Scientist: The target is a dehydrogenase, possibly just one domain of it: MKDLLEAVHLYFEGIHECDVSKLKEVFHPESSLFDADNGNIFVETIDSFLEDLSMRTSPASVGQIMKSEVLMIDYLSPISSSVKIRIQTHKNVFVDHLAFVKGQNGWKIVSKVWHLEKEEKE

The starting binder is this nanobody: QVQLQESGGGLVQAGGSLRLSCAASGRTDSLNFMGWFRQAPGKEREFVATVFLKLDILVYADFVKGRFTLSRDNAKNMVYLQMNSLKPEDTAVYYCGASTDSDFRGFVENTQYWGQGTQVTVSS

Computed backbone of the complex, before any changes:
């Protein structure tokens, strides 16, 4: 697996393209995605997320330019890091906190906490 | 070998702006990072901002908080640091750094090529 920023880029591509194969490569299979709404905490498995993603129209397929940025990288150790990112899909601008660990096959996302930051006008 | 030359430093009032430039020359085709560090008197050199050249990913130190913007001109092997809302604590010598290492932590801790530095002084 490539270095941390290459793994982050693979995540951006996977989201932008709705590419299940790329996202399976960067997510650990037991990873979980969390958000909250109306005081309730929701958890989704990576498999469930990828199934939903396969049904979506990707930003790439409608000609949208990928708009993504790394907001923060914080290393807990040489093999563990927290990366905050921003990415736009269609009109929705998301911020994610991605927890990464480095295994034998490179950096893997083990947890994603996400939030809809705003909606842009297309 | 790679040579780096900074420019754009100077004296500015708090709240003001400066734009730093760094030109890379020599064998630049193997570089993976170009970016900025700073060193205040009596302190260790610290990371400010960089671009991962292969994938055009920008990374900023937390203290930047949106006040600084990195940009580049690929055709000229130039990176720029637009510094806005400057504070007295931003006073430092700013160094351009570059590395062939593709690992971000490796770049931050072990940068290979350095410019001579440019002084930025922010007065209250």
């Amino acid at each position: 697996m490539k270095d941390l920023l290459e793994a982050v880029h693979l995540y951006f591509e996977g989201i932008h393209e709705c590419d299940v194969s790329k996202l399976k490569e960067v997510f650990h299979p037991e990873s979980s995605l969390f958000d909250a709404d109306n005081g309730n905490i929701f958890v989704e498995t990576i498999d469930s997320f990828l199934e939903d993603l396969s049904m979506r129209t990707s930003p790439a397929s409608v000609g949208q330019i990928m708009k993504s940025e790394v907001l923060m990288i914080d290393y807990l150790s040489p093999i563990s890091s927290s990366v905050k990112i921003r990415i736009q899909t269609h009109k929705n601008v998301f911020v994610d906190h991605l927890a990464f660990v480095k295994g034998q096959n490179g950096w893997k996302i083990v947890s994603k906490v996400w939030h809809l930051e705003k909606e842009e006008k297309e | 070998q790679v040579q780096l030359q900074e420019s754009g430093g100077g004296l500015v009032q708090a709240g003001g702006s400066l734009r730093l430039s760094c030109a890379a020359s020599g064998r630049t085709d193997s570089l993976n990072f170009m970016g900025w560090f700073r060193q205040a008197p009596g302190k260790e050199r610290e990371f400010v901002a960089t671009v991962f050249l292969k994938l055009d990913i920008l990374v900023y130190a937390d203290f930047v908080k949106g006040r600084f913007t990195l940009s580049r001109d690929n055709a000229k092997n130039m990176v720029y640091l637009q510094m806005n809302s400057l504070k007295p604590e931003d006073t430092a010598v700013y160094y351009c750094g570059a590395s062939t290492d593709s690992d971000f932590r490796g770049f931050v801790e072990n940068t290979q090529y350095w410019g001579q530095g440019t002084q930025v002084t922010v007065s209250s």

Where do they meet?

Colleague: At a largely hydrophobic site. The target's helical residues Leu5, Glu6, Val8, His9 and Phe12 lie beside strand residues including Val70, Ile73 and Tyr75, with Asp3 and Pro78 in loops. The nanobody mainly uses CDR2 and CDR3, and its numbering is sequential rather than an antibody scheme. Every structure here is computed, and every effect on binding is a model's judgment of the interface, not a measurement.

Scientist: With the starting nanobody as our reference, what does changing its phenylalanine 33 to tryptophan do?

Colleague: Predicted affinity decreases sharply. Phe33 in CDR1 rests against the target's Leu5, and the mutant cannot be placed reliably. The larger ring probably does not fit.

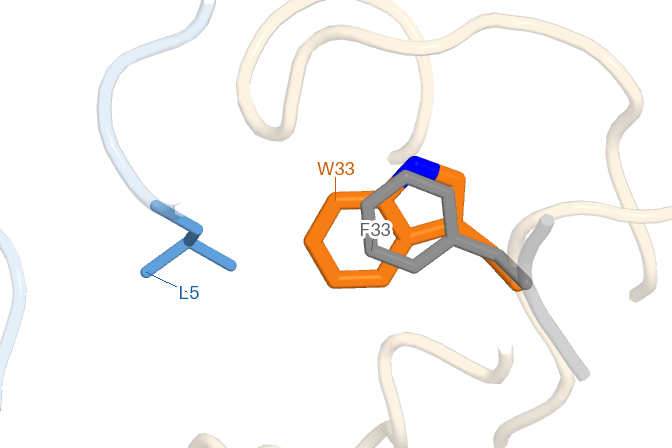
Phenylalanine 33 to tryptophan beside target Leu5, with the old side chain gray, the new one orange and target residues blue. Dashes in these pictures mark polar contacts in a single prediction; the discussion ignores those that don't recur across predictions.

Scientist: And aspartate 103 to arginine, in CDR3?

Colleague: It ranks far worse. Asp103 sits near the target's Asp3, so reversing its charge looks attractive, yet no dependable binding arrangement emerges. The contacts don't explain why.

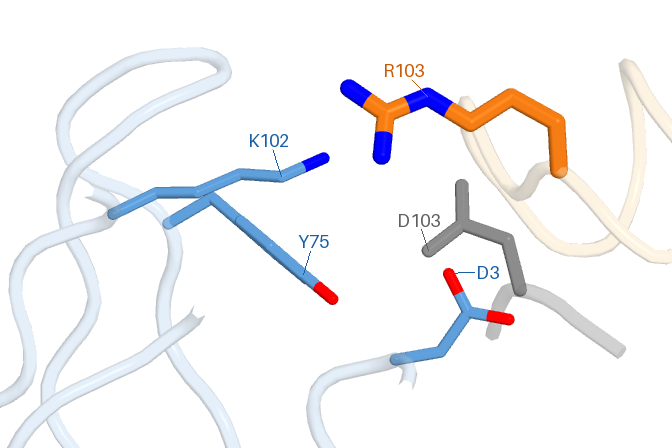
Aspartate 103 to arginine, overlaid on the reference pose, with target Asp3, Tyr75 and Lys102.

Scientist: What about leucine 58 to isoleucine with glycine 106 to alanine?

Colleague: Predicted binding is improved, and this becomes the reference. Residue 58 in CDR2 only grazes the target's Val70 either way, and residue 106 in CDR3 has no lasting contact, so the cause is unclear.

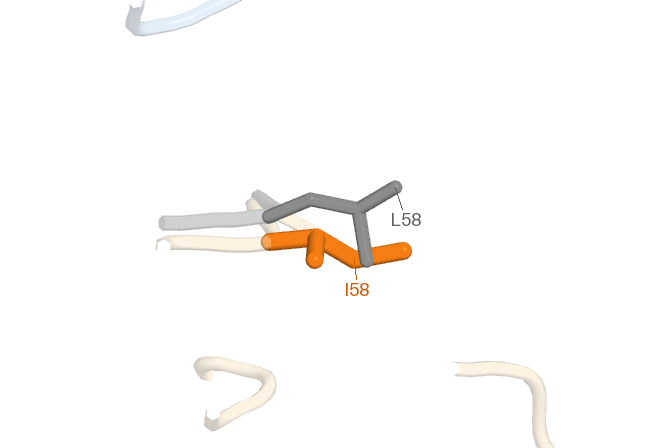
Leucine 58 to isoleucine, with no target residue near enough to draw.

Scientist: Leucine 55 to threonine, in CDR2?

Colleague: That mutant is more likely to bind, by the model, and is carried forward. Leu55 lies against the target's Glu6 and His9, while threonine touches only His9. The binder's Ile57 also leaves Leu5 and gains Val8, His9 and Phe12. A smaller, polar residue may let the loop settle better along the helix.

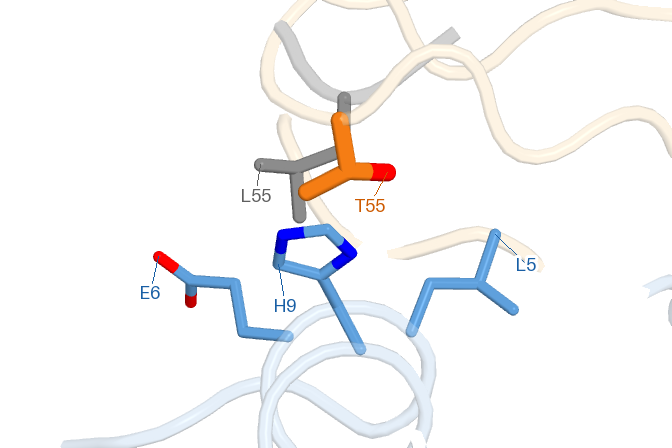
Leucine 55 to threonine, with target Leu5, Glu6 and His9.

Scientist: How about lysine 54 to glutamate plus arginine 105 to leucine?

Colleague: Predicted binding is essentially unchanged, so the reference stays. In CDR2, a salt bridge to the target's Glu6 gives way to neighbouring negative charges, and Ile57 loses the target's Val8. In CDR3, leucine keeps arginine's packing against Tyr75 and Pro78 but drops its hydrogen bond to the Ser77 backbone. The substitutions could be offsetting each other.

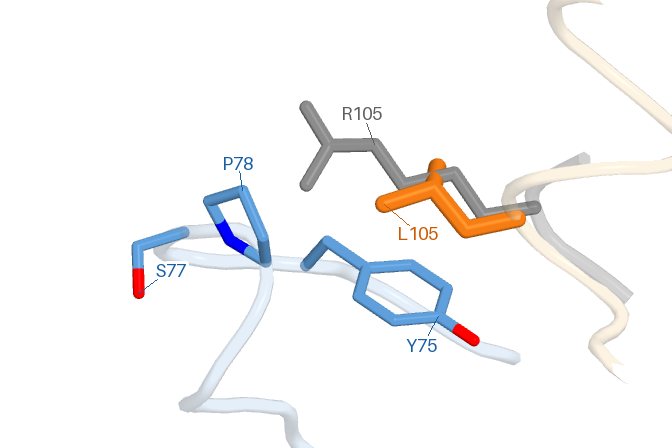
Arginine 105 to leucine, with target Tyr75, Ser77 and Pro78.

Scientist: Phenylalanine 33 to leucine with threonine 55 to alanine?

Colleague: The pair is predicted to diminish binding greatly. Both side chains shrink where they meet the target, at Leu5 and His9 respectively, and the model finds no convincing complex. Either substitution could be responsible.

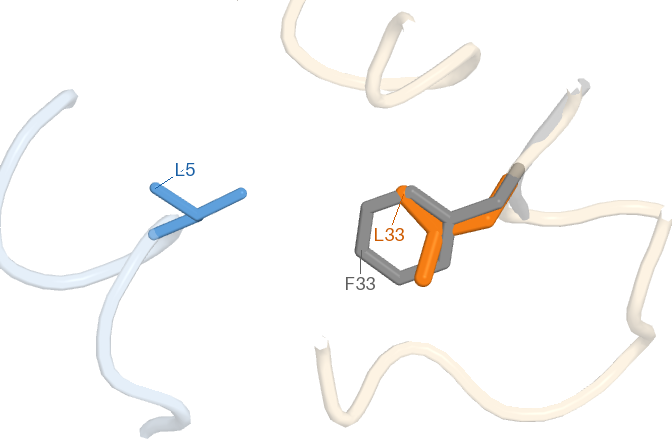
Phenylalanine 33 to leucine, overlaid on the reference pose, with target Leu5.

Scientist: What if arginine 105 to leucine comes with valine 108 to leucine?

Colleague: Predicted affinity increases, and both substitutions join the reference. Leu105 loses the bond to the target's Ser77 but still covers Tyr75 and Pro78, and its backbone now hydrogen-bonds to Tyr75. A nonpolar side chain plausibly suits those rings. Residue 108, also in CDR3, makes no consistent contact before or after, though it may contribute indirectly.

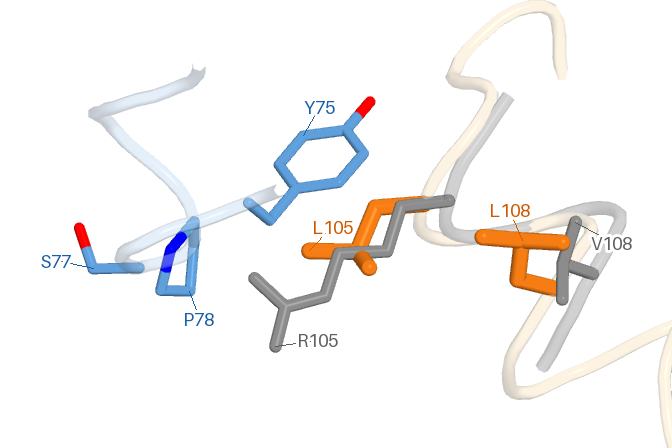
Arginine 105 to leucine and valine 108 to leucine, with target Tyr75, Ser77 and Pro78.

Scientist: And threonine 55 to leucine with leucine 105 to glutamine?

Colleague: This ranks worse. Leu55 regains the target's Glu6, but the binder's Ile57 loses Val8 and Phe12, undoing much of the earlier shift. The polar Gln105 keeps its interactions with the target's Tyr75 but leaves Pro78. Both losses of packing may matter.

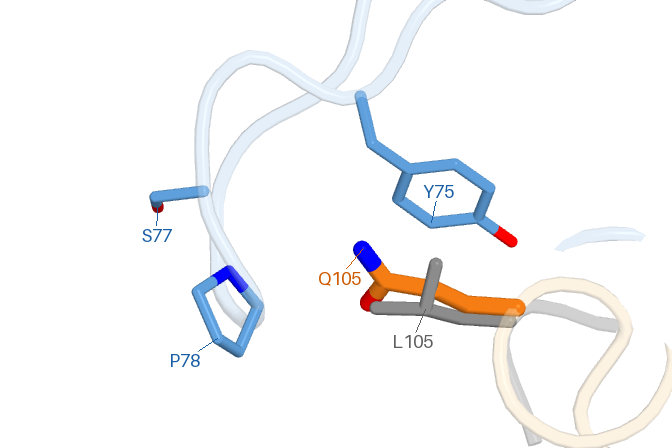
Leucine 105 to glutamine, with target Tyr75, Ser77 and Pro78.

Scientist: Phenylalanine 52 to isoleucine, together with phenylalanine 104 to glycine?

Colleague: By the model, that mutant is far less likely to bind. Phe52 in CDR2 covers the target's Leu5 and Glu6, while Phe104 in CDR3 spans Leu5, Ile73 and Tyr75. Without those rings there is no trustworthy placement, presumably because much of the hydrophobic centre is gone.

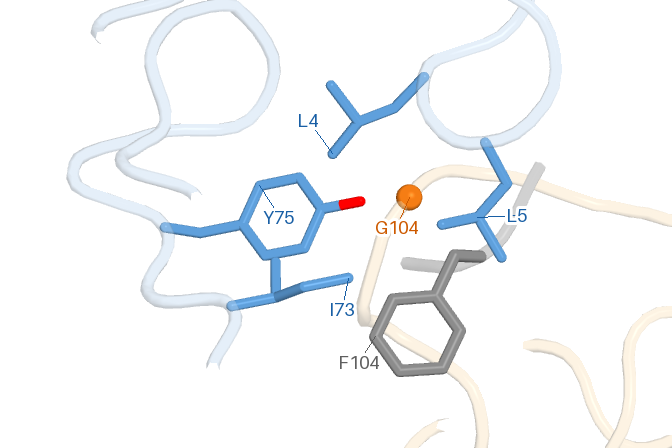
Phenylalanine 104 to glycine, overlaid on the reference pose, with target Leu4, Leu5, Ile73 and Tyr75.

Scientist: What about isoleucine 57 to leucine and isoleucine 58 to leucine?

Colleague: Together they are predicted to boost binding, giving a new reference. Leu57 trades the target's His9 for Leu5 while keeping Val8, Phe12 and Val70. Residue 58, back to its starting identity, now forms a backbone-to-backbone hydrogen bond with Val70, as does the binder's framework Tyr60. Moving the side-chain branches away from the backbone may help this segment pair with the target's strand.

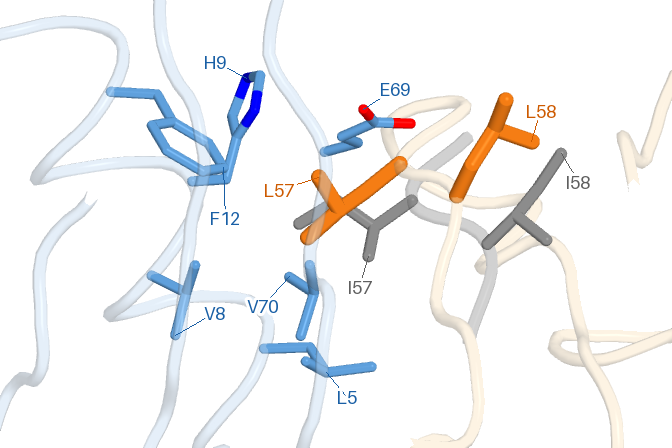
Isoleucines 57 and 58 to leucine, with target Leu5, Val8, His9, Phe12, Glu69 and Val70.

Scientist: Phenylalanine 33 to tryptophan with aspartate 103 to serine?

Colleague: Predicted binding is greatly reduced. Serine removes a negative charge near the target's Asp3, but the complex becomes uncertain. Tryptophan beside the target's Leu5 is already damaging alone, so this says little about serine.

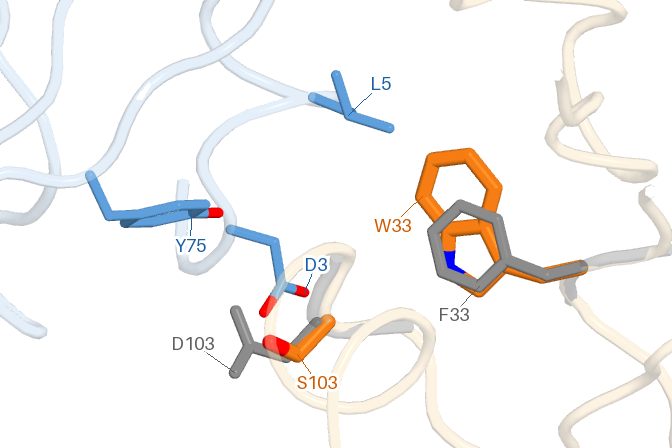
Phenylalanine 33 to tryptophan and aspartate 103 to serine, overlaid on the reference pose, with target Asp3, Leu5 and Tyr75.

Scientist: And aspartate 103 to serine with phenylalanine 104 to glutamine?

Colleague: It ranks far worse, with no reliable docking. A polar amide is probably a poor replacement for the ring against the target's Leu5, Ile73 and Tyr75, although serine's share is again unknown.

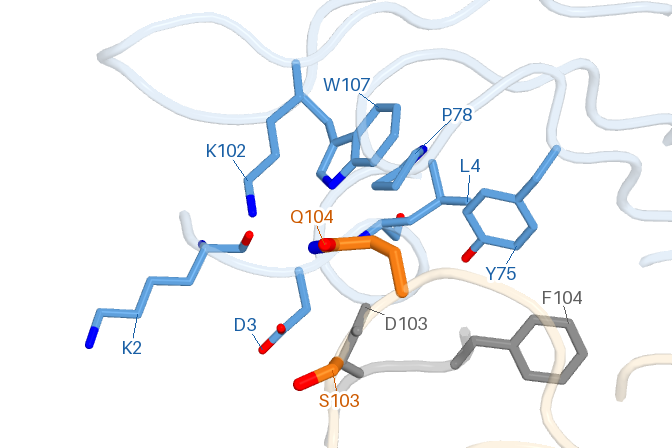
Aspartate 103 to serine and phenylalanine 104 to glutamine, overlaid on the reference pose, with target residues including Asp3, Leu4, Tyr75 and Pro78.

Scientist: Threonine 55 to glutamine plus leucine 58 to valine?

Colleague: Predicted affinity decreases steeply. Gln55 still touches the target's His9, but the binder's residues 58 and 60 lose their backbone bonds to Val70. Valine, like isoleucine, branches next to the backbone and may hinder that pairing, though glutamine could also contribute.

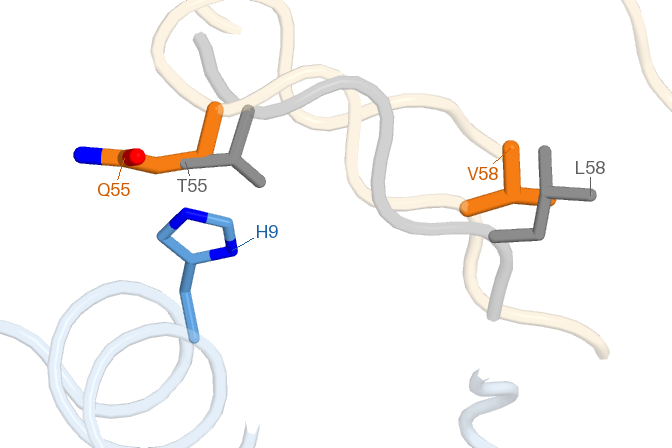
Threonine 55 to glutamine and leucine 58 to valine, with target His9.

Scientist: How does lysine 54 to alanine fare with phenylalanine 104 to tryptophan?

Colleague: The model makes it much less likely to bind. Alanine gives up lysine's packing and salt bridge with the target's Glu6. Trp104 keeps phenylalanine's partners, but neighbouring Leu105 loses its hydrogen bond to the target's Tyr75 and its contact with Pro78. The bigger ring may displace CDR3.

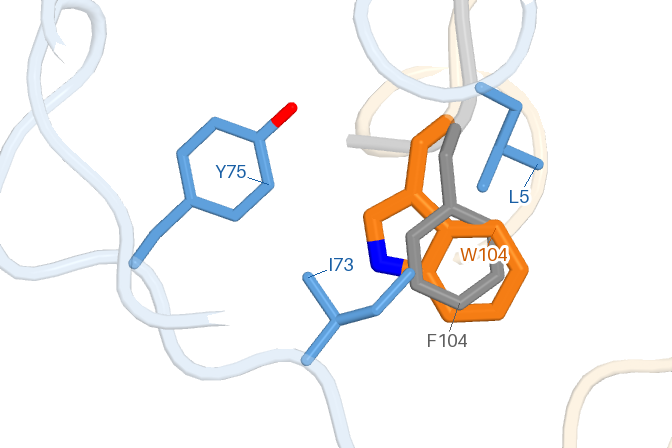
Phenylalanine 104 to tryptophan, with target Leu5, Ile73 and Tyr75.

Scientist: Phenylalanine 33 to tryptophan with leucine 57 to methionine?

Colleague: That is predicted to diminish binding severely. Both original residues touch the target's Leu5, and the mutant has no credible placement. Tryptophan could account for this alone, leaving the flexible methionine unjudged.

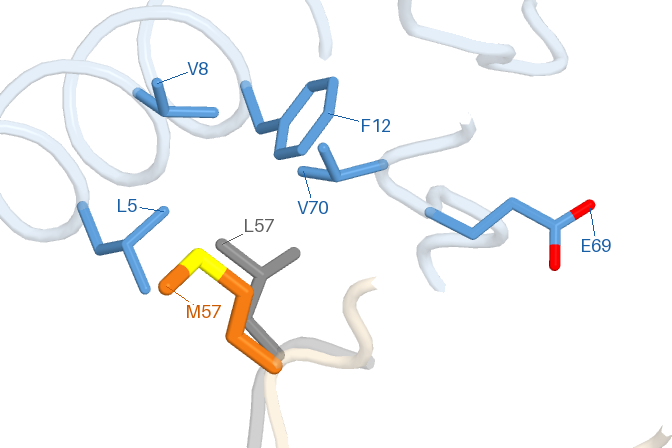
Leucine 57 to methionine, overlaid on the reference pose, with target Leu5, Val8, Phe12, Glu69 and Val70.

Scientist: And phenylalanine 33 to serine with phenylalanine 104 to leucine?

Colleague: This mutant ranks far worse, and its position on the target is uncertain. Both rings normally meet the target's Leu5, and smaller side chains probably leave it poorly covered.

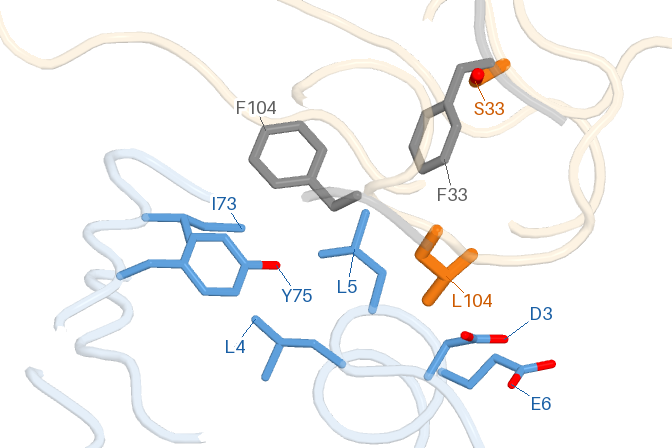
Phenylalanine 33 to serine and phenylalanine 104 to leucine, overlaid on the reference pose, with target residues including Leu5, Ile73 and Tyr75.

Scientist: What about leucine 57 to histidine with serine 102 to arginine?

Colleague: Predicted binding is much reduced, and the nanobody sits differently. His57 holds none of leucine's hydrophobic contacts. In CDR3, Ser102 hydrogen-bonds to the target's Asp3, whereas arginine merely brushes Glu44. Polarity at 57, bulk at 102 or both may disfavor the original arrangement.

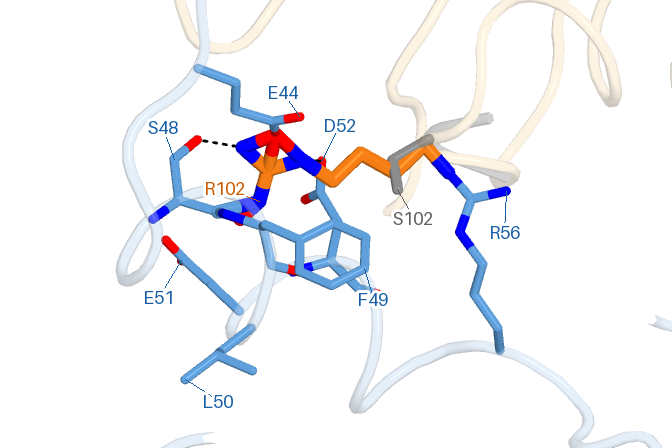
Serine 102 to arginine, with the reference overlaid on the new pose and target residues including Glu44, Glu51 and Asp52.

Scientist: Which design ranks best overall?

Colleague: The one carrying Thr55, Leu57, Leu105, Ala106 and Leu108, with Leu58 restored. It ranks far better than the start, and its interface is confidently predicted. Its sequence is: QVQLQESGGGLVQAGGSLRLSCAASGRTDSLNFMGWFRQAPGKEREFVATVFLKTDLLVYADFVKGRFTLSRDNAKNMVYLQMNSLKPEDTAVYYCGASTDSDFLAFLENTQYWGQGTQVTVSS

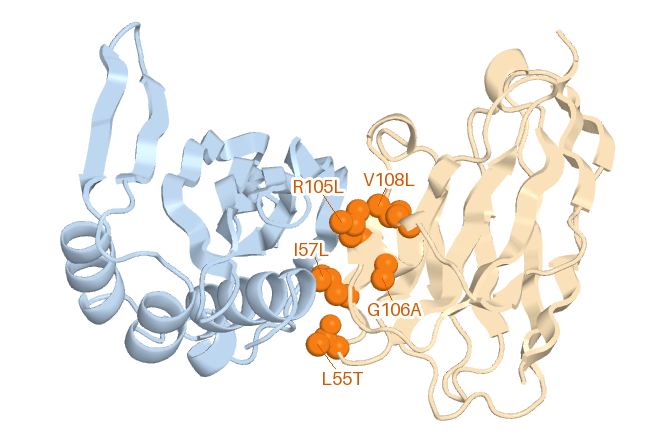
The final complex, with the target pale blue, the binder pale orange and side chains that differ from the start as orange spheres.

Scientist: So what does this target want from a binder?

Colleague: The predictions favor hydrophobic cover around the target's Leu5, supplied by the binder's Phe33, Phe52, Leu57, Val59 and Phe104. Along the helix, they favor a small threonine at 55 against His9 and appear to suit a positive Lys54 against Glu6. Along the strand, the preferred design pairs the backbones of its Leu58 and Tyr60 with Val70, and lays a nonpolar Leu105 over Tyr75 and Pro78. Its small, polar Ser102 reaches the target's Asp3.

The clearest things to avoid in the binder are tryptophan at 33 and arginine at 103, however inviting that charge reversal looks. With less certainty, because the substitutions come in pairs, the predictions also argue against otherwise replacing the interface phenylalanines, putting a polar residue at 57, or disturbing the backbone pairing at 58.